Biochemist: The target is a bacterial TIGR04076 family protein: MSDVIAKVISQKGTCEAQHKAGDEFVIGDQTPPNLCSWAFYSIFPFAQVLQFGGSFPWEKDRNKTTVACPDPTNPVVFELRRTPSR

The starting minibinder is: GKLSKEELIEKLEELAEIFAPELKKMSKEEKFEKVREYMQELLDFIEENGFDDSYKNDPEFIDAFASAIGELIYAAMNQ

The predicted pose of the binder on its target:
Amino acid sequence: MSDVIAKVISQKGTCEAQHKAGDEFVIGDQTPPNLCSWAFYSIFPFAQVLQFGGSFPWEKDRNKTTVACPDPTNPVVFELRRTPSR
Amino acid sequence: GKLSKEELIEKLEELAEIFAPELKKMSKEEKFEKVREYMQELLDFIEENGFDDSYKNDPEFIDAFASAIGELIYAAMNQ
């Protein structure tokens, strides 16, 4: 099972959790520190697919997908990328 | 055909209910690979039947997707 790096690639408006473009979080066997819980909930099932070696058929790169935080006013967009190792 | 969001959510739940019992019957080593296969079947179903990229932002869709994925993983890990 692979770790997944969640990287903030876009942030518009005001993020209450203060995430900034370029911030990275490791999703492994435990929740990463300092990631907004609402954001984590939103991205986690997609990260789980990647952790198990799955791929998203709508993505060109089989190792990644993008997911936005469900804040309709100030979405933070994460790139989720499978890492090769433990 | 294209399904409404609610129909798609309902089908995700149905597919997870079909796949989870099959996982419980398998060896630990087989389960990891099969979980991945079932995840792919769910994703293929979503893409073919009404996926809209905005669904990634929809709490109702996220809930259903999380539930389906979690059910598969739970079945694989709790034999």
């Amino acid at each position: 099972m692979s770790d997944v790096i969640a990287k903030v690639i876009s942030q518009k408006g005001t993020c209450e959790a203060q995430h900034k473009a370029g911030d990275e979080f490791v999703i492994g066997d435990q929740t990463p520190p300092n990631l907004c819980s609402w954001a984590f909930y939103s991205i986690f099932p997609f990260a789980q697919v990647l952790q198990f070696g799955g791929s998203f058929p709508w993505e060109k790169d089989r190792n990644k997908t993008t997911v936005a935080c469900p804040d309709p006013t100030n979405p933070v967009v994460f790139e989720l990328r499978r890492t090769p190792s433990r | 055909g294209k399904l409404s969001k609610e129909e798609l959510i309902e089908k995700l739940e149905e597919l997870a209910e079909i796949f989870a019992p099959e996982l419980k019957k398998m060896s630990k080593e087989e389960k990891f690979e099969k979980v991945r296969e079932y995840m792919q079947e769910l994703l293929d179903f979503i893409e073919e039947n009404g996926f809209d990229d905005s669904y990634k932002n929809d709490p109702e869709f996220i809930d259903a997707f999380a539930s389906a994925i979690g059910e598969l993983i739970y079945a694989a890990m709790n034999q």

Structural biologist: Every structure and outcome here comes from computed predictions of the interface, not from laboratory measurement.

Biochemist: The first round gives the binder lysine in place of Arg36, arginine in place of Gln40, phenylalanine in place of Glu47 and leucine in place of Ile69. What happens?

Structural biologist: The modelled interface deteriorates sharply, leaving no reliable pose. Originally, binder Gln40 hydrogen-bonds to the backbone of target Ser55, and binder Ile69 rests on target Gln48 and Val49. No single mutation can be blamed.

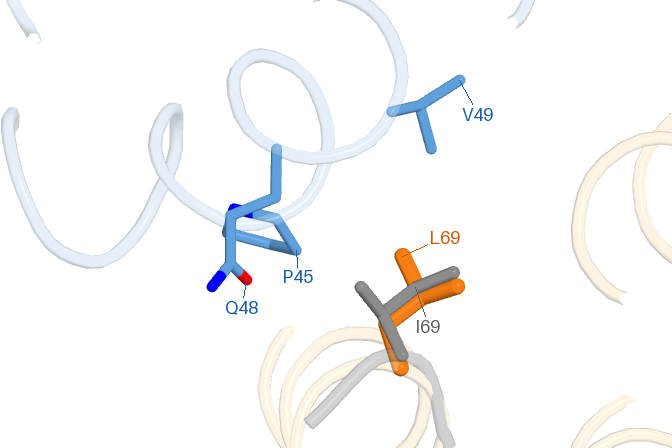
Leucine (orange) in place of binder Ile69 (gray), overlaid on the starting pose, with target Pro45, Gln48 and Val49 (blue). Dashes in these pictures mark polar contacts in a single prediction; the discussion ignores those that don't recur across predictions.

Biochemist: What about glutamate in place of Pro21, asparagine in place of Gln40 and histidine in place of Ala66?

Structural biologist: The modelled interface holds level, so the starting design remains the parent sequence. Binder Asn40 keeps the bond to target Ser55, while position 21 makes no lasting contact. Histidine reaches beyond alanine's partner, target Pro45, to Tyr41 and Phe44, without net benefit.

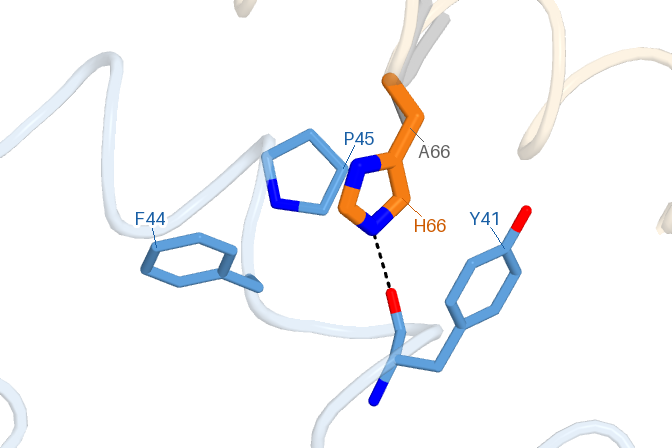
Histidine in place of binder Ala66, beside target Tyr41, Phe44 and Pro45.

Biochemist: And alanine in place of Val35, serine in place of Met39 and leucine in place of Phe51?

Structural biologist: The modelled interface deteriorates badly, and the binder's placement becomes uncertain. The original side chains cover target Val49, Phe52 and Trp58, so shrinking them probably removes hydrophobic packing.

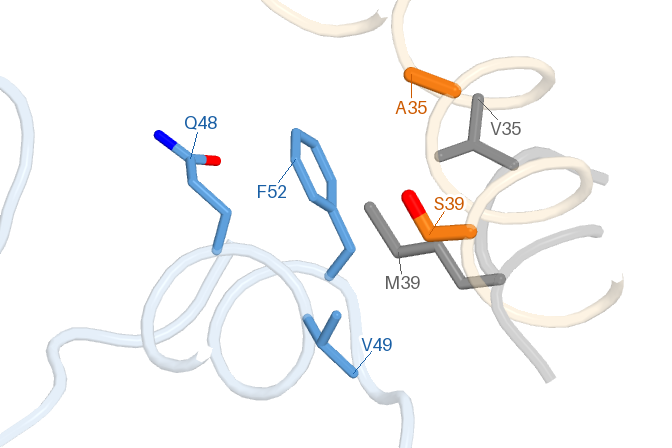
Serine and alanine in place of binder Met39 and Val35, near target Val49 and Phe52.

Biochemist: Suppose alanine in place of Val35 comes with tryptophan in place of Asp44, isoleucine in place of Asp63 and asparagine in place of Ala66?

Structural biologist: Then the modelled interface deteriorates. Binder Trp44 meets target Pro57, and binder Asn66 bonds to the backbone of target Tyr41, but isoleucine loses aspartate's hydrogen bond to that tyrosine. These mixed changes don't identify a cause.

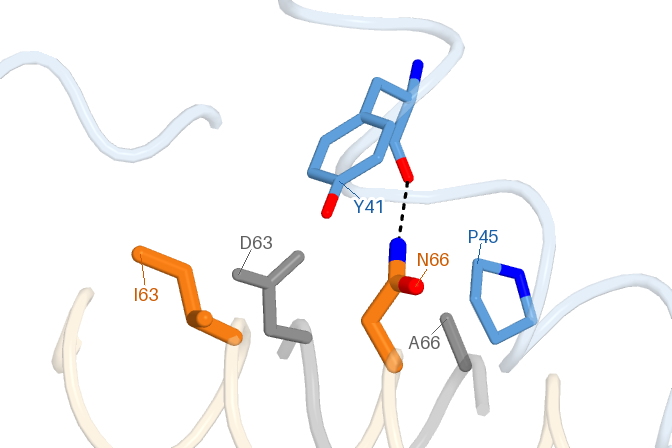
Asparagine and isoleucine in place of binder Ala66 and Asp63, with target Tyr41 and Pro45.

Biochemist: How about tyrosine in place of Leu43, leucine in place of both Lys56 and Ile73, and asparagine in place of Ile69?

Structural biologist: The modelled interface deteriorates greatly, with no dependable pose. Binder Leu43 normally nestles among target Val49, Phe56, Pro57 and Trp58, where tyrosine may fit poorly. Leucine also cannot reproduce the salt bridge from binder Lys56 to target Glu59.

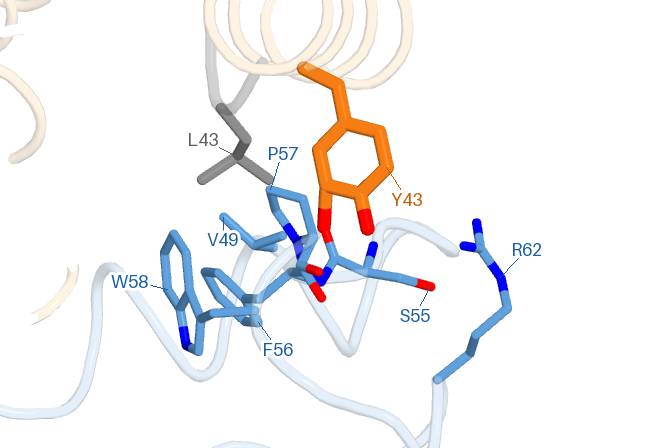
Tyrosine in place of binder Leu43, among target Val49, Phe56, Pro57 and Trp58.

Biochemist: What follows from glycine in place of Met39, aspartate in place of Glu47, tryptophan in place of Phe51 and arginine in place of Lys56?

Structural biologist: A severe deterioration of the modelled interface, leaving the new contacts unknown. Glycine removes the side chain lying against target Val49 and Phe52, and might also loosen the binder's second helix.

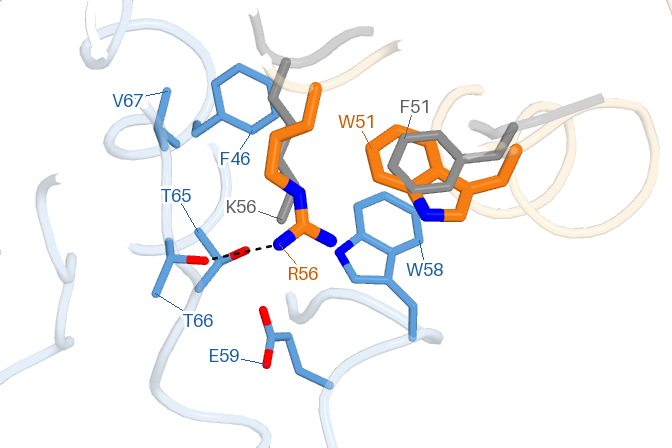
Arginine and tryptophan in place of binder Lys56 and Phe51, near target Trp58, Glu59 and Thr66.

Biochemist: And arginine in place of Phe32, alanine in place of Leu43 and asparagine in place of Asp63?

Structural biologist: The modelled interface deteriorates steeply, and no convincing arrangement emerges. Alanine may leave leucine's hydrophobic niche unfilled, while arginine puts charge where phenylalanine touches target Met1 and Phe52.

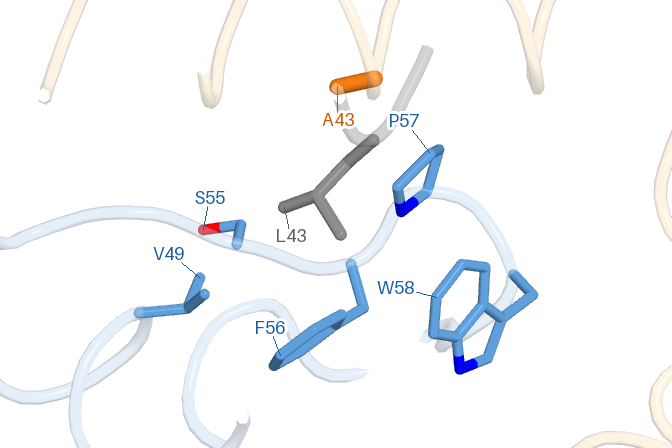
Alanine in place of binder Leu43, with target Val49, Phe56, Pro57 and Trp58.

Biochemist: The next round has glutamate in place of Arg36, proline in place of Phe65 and leucine in place of Ile69.

Structural biologist: The modelled interface deteriorates drastically, with the pose unresolved. Binder Phe65 lies on target Pro45 and Phe46. Proline removes that aromatic surface and, lacking a backbone amide hydrogen, could disrupt the binder's fourth helix.

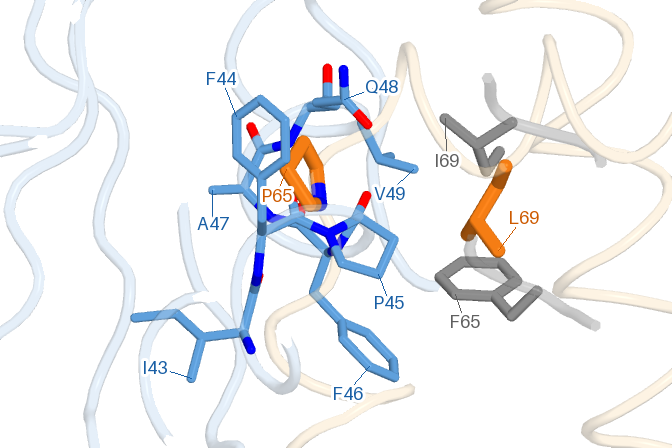
Leucine and proline in place of binder Ile69 and Phe65, overlaid on the parent pose near target Pro45, Phe46 and Val49.

Biochemist: What of tyrosine in place of Gln40, methionine in place of Phe65 and leucine in place of Ile69?

Structural biologist: Again the modelled interface deteriorates sharply, without a trustworthy pose. Methionine and leucine remain hydrophobic, so shape may matter against the target helix carrying Pro45 and Val49, although the tyrosine could also be responsible.

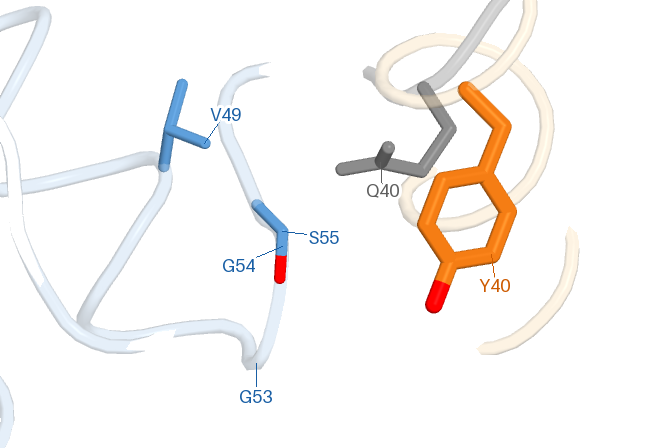
Tyrosine in place of binder Gln40, overlaid on the parent pose near target Gly54 and Ser55.

Biochemist: And threonine in place of both Val35 and Ile46, with glutamate in place of Asp44?

Structural biologist: The modelled interface fares about the same, and the parent sequence stays. The threonines still touch target Phe52 and Trp58, perhaps because they preserve the branched shape, and glutamate rests on target Pro57.

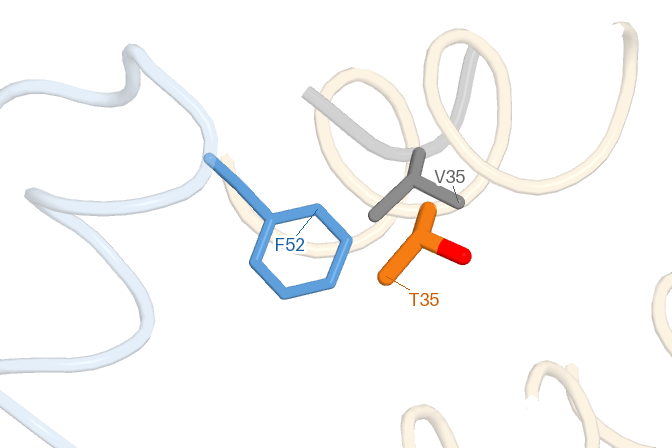
Threonine in place of binder Val35, beside target Phe52.

Biochemist: How do tyrosine in place of Glu47, valine in place of Phe51 and lysine in place of Phe65 fare?

Structural biologist: The modelled interface deteriorates heavily, and the binder has no clear placement. Burying lysine against target Pro45 and Phe46 would probably be costly, and valine may fall short of target Trp58.

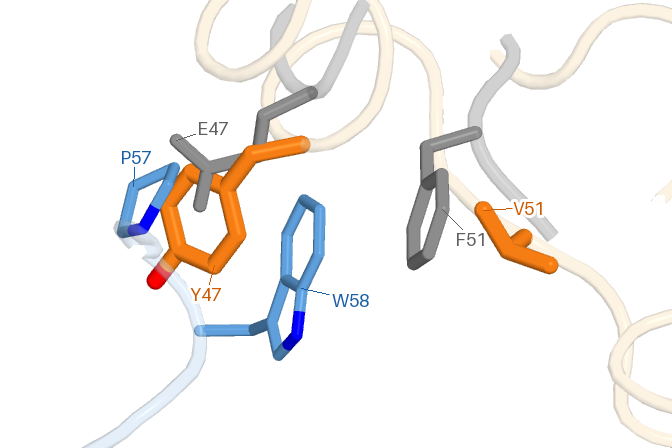
Tyrosine and valine in place of binder Glu47 and Phe51, with target Pro57 and Trp58.

Biochemist: Next come phenylalanine in place of Leu43, leucine in place of Phe51 and arginine in place of Asp63.

Structural biologist: The modelled interface deteriorates severely, leaving no contacts to trust. Both larger and smaller replacements for binder Leu43 now accompany large losses, suggesting a close fit, though none comes alone.

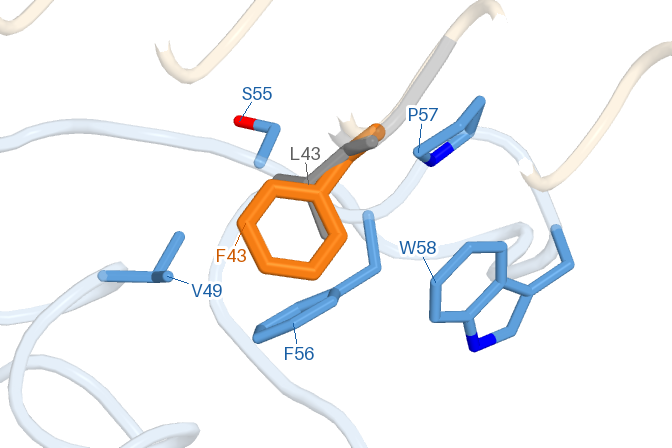
Phenylalanine in place of binder Leu43, overlaid on the parent pose among target Val49, Phe56 and Trp58.

Biochemist: What about serine in place of Arg36, valine in place of Phe51 and tyrosine in place of Asp63?

Structural biologist: Here the modelled interface deteriorates. Tyrosine lies against target Tyr41, but serine only grazes target Phe52 and Gly53, and valine loses target Trp58. The salt bridge to target Glu59 also disappears, so several losses may add up.

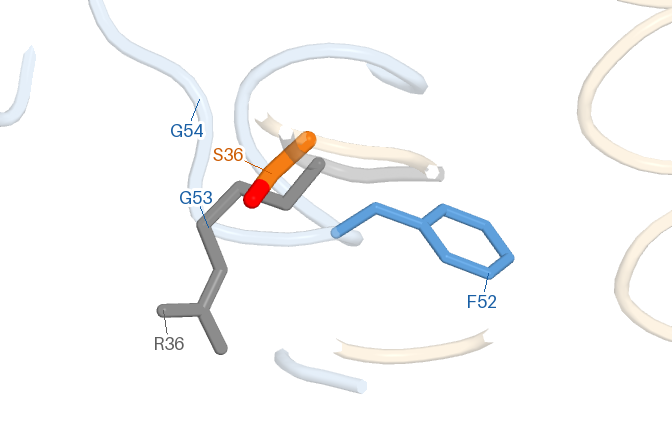
Serine in place of binder Arg36, near target Phe52, Gly53 and Gly54.

Biochemist: And asparagine in place of Gln40, tyrosine in place of Glu47, leucine in place of Pro59 and histidine in place of Ala66?

Structural biologist: The modelled interface improves, and this becomes the parent sequence. Asparagine keeps the bond to target Ser55, and histidine spreads over target Tyr41, Phe44 and Pro45. Both appear in the neutral second round, which hints that the other mutations contribute. Tyrosine inherits target Pro57 and Trp58, and leucine inherits target Pro70, plausibly giving those rings more nonpolar cover.

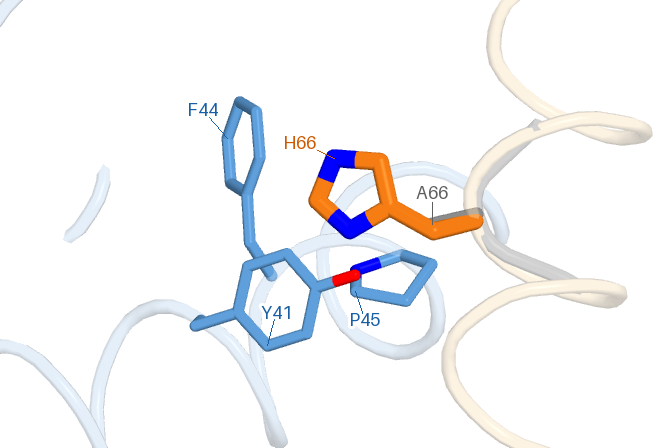
Histidine in place of binder Ala66, with target Tyr41, Phe44 and Pro45.

Biochemist: From that parent sequence, what about valine in place of Ile46, glutamine in place of Leu59, glutamate in place of Ile62 and phenylalanine in place of Met77?

Structural biologist: The modelled interface deteriorates. Phenylalanine reaches target Phe52, but valine loses target Trp58. Glutamine and glutamate give up close packing against target Pro70, Tyr41 and Ser42, suggesting that this patch prefers nonpolar partners.

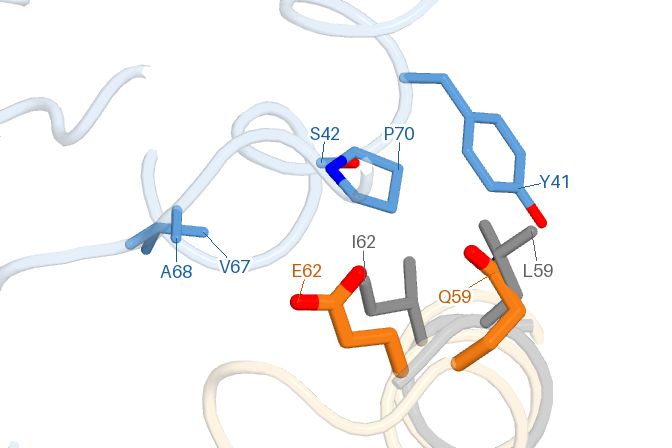
Glutamate and glutamine in place of binder Ile62 and Leu59, near target Tyr41, Ser42 and Pro70.

Biochemist: And phenylalanine in place of Asn40, glutamate in place of Lys56 and tyrosine in place of Phe65?

Structural biologist: The modelled interface deteriorates greatly, with no settled pose. In the parent sequence, binder Lys56 pairs with target Glu59 and hydrogen-bonds to target Thr65 and the Thr66 backbone. Reversing its charge could turn attraction into repulsion.

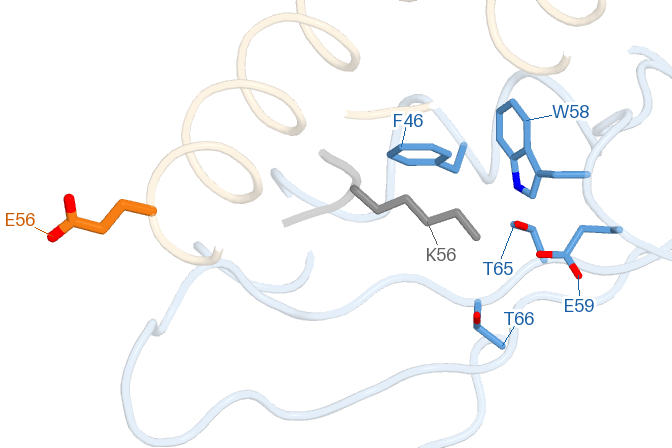
Glutamate in place of binder Lys56, overlaid on the parent pose near target Glu59, Thr65 and Thr66.

Biochemist: What comes of glutamine in place of Arg36, with phenylalanine in place of both Leu43 and His66?

Structural biologist: A large deterioration of the modelled interface, with the pose in doubt. Phenylalanine may again misfit leucine's niche, though the other mutations could disturb contacts with target Gly53 and Tyr41.

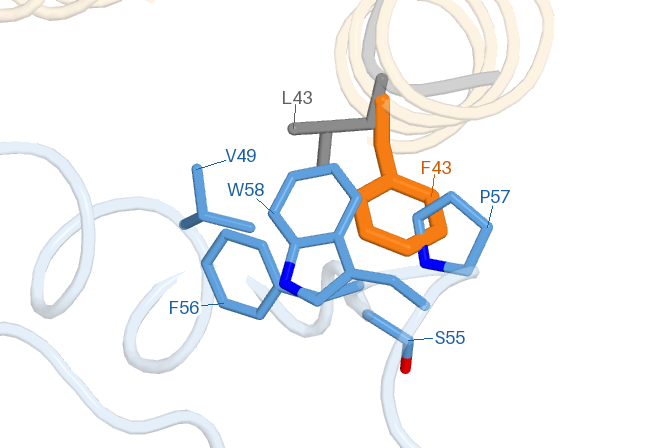
Phenylalanine in place of binder Leu43, overlaid on the parent pose beside target Val49, Phe56 and Pro57.

Biochemist: How about serine in place of Asn57, valine in place of Ile73 and leucine in place of Met77?

Structural biologist: With these, the modelled interface improves, and all three enter the parent sequence. Leucine joins valine on target Phe52, where methionine has no steady hold. That may outweigh valine losing target Gln48 and serine merely brushing target Ala68. Binder His66 also gains a hydrogen bond to the backbone of target Tyr41.

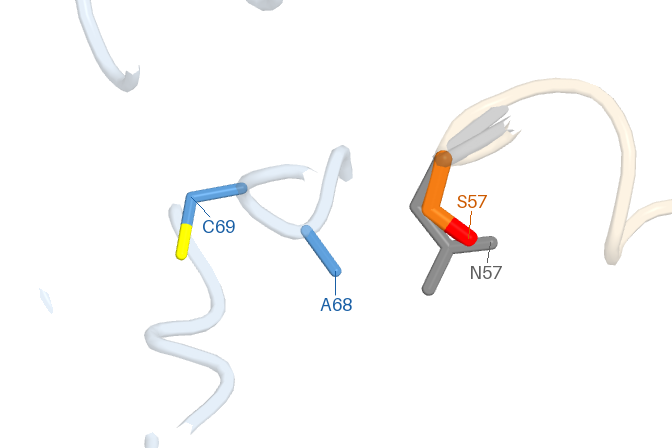
Serine in place of binder Asn57, beside target Ala68 and Cys69.

Biochemist: And isoleucine in place of Met39, alanine in place of Asp63 and histidine in place of Tyr74?

Structural biologist: The modelled interface improves, so these mutations are kept. Isoleucine retains target Val49 but loses Phe52, alanine gives up the hydrogen bond to target Tyr41, and position 74 still makes no steady contact. Binder Phe65 and His66 gain target Val49 and Phe44 respectively, but other packing is lost. The contacts don't readily explain the improvement.

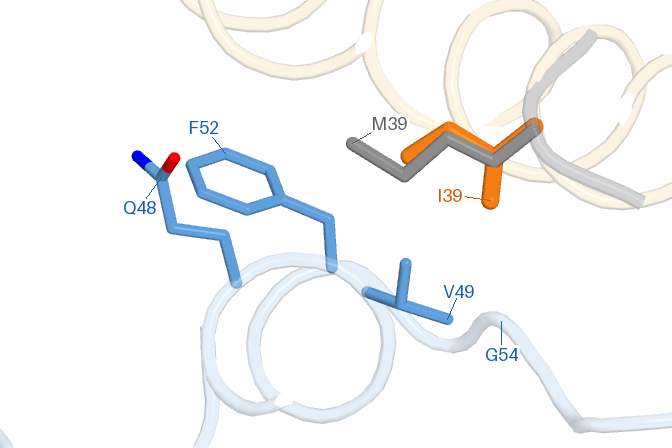
Isoleucine in place of binder Met39, near target Val49 and Phe52.

Biochemist: Which design is best overall?

Structural biologist: That last one, whose modelled interface improves greatly over the start and is confidently predicted: GKLSKEELIEKLEELAEIFAPELKKMSKEEKFEKVREYINELLDFIYENGFDDSYKSDLEFIAAFHSAIGELVHAALNQ

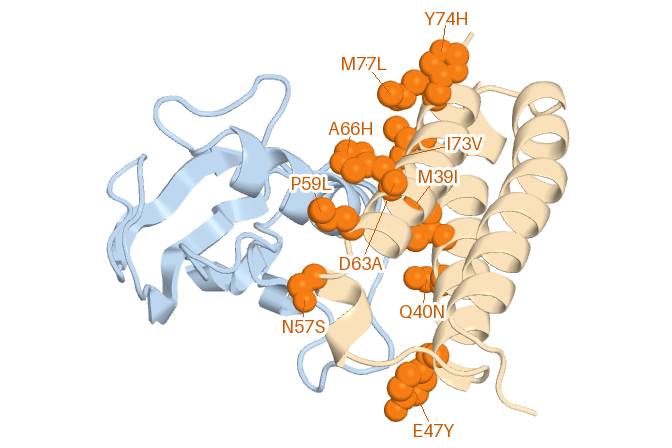
The final complex, with the target pale blue, the binder pale orange and side chains that differ from the start as orange spheres.

Biochemist: So what does this target want from a binder?

Structural biologist: The predictions favor closely fitted hydrophobic side chains on two binder helices. Aliphatic Ile39, Leu43 and Ile69 gather around target Val49, while aromatic binder Phe65 covers target Pro45 and Phe46. Binder Ile46, Tyr47 and the loop residue Phe51 meet target Trp58. Binder Val73 and Leu77 cover target Phe52, and binder Leu59 and Ile62 offer nonpolar surface to target Pro70 and Tyr41.

They also favor hydrogen-bonding residues facing exposed backbone: binder Asn40, Lys56 and His66 engage target Ser55, Thr66 and Tyr41 respectively. The bond from binder Asp63 appears dispensable.

Because the mutations come in groups, individual preferences remain inferences. Still, the predictions argue against resizing binder Leu43, replacing its Arg36, Phe51, Lys56, Phe65 or Ile69, burying charge in the hydrophobic patches, or putting glycine or proline in the middle of the contact helices.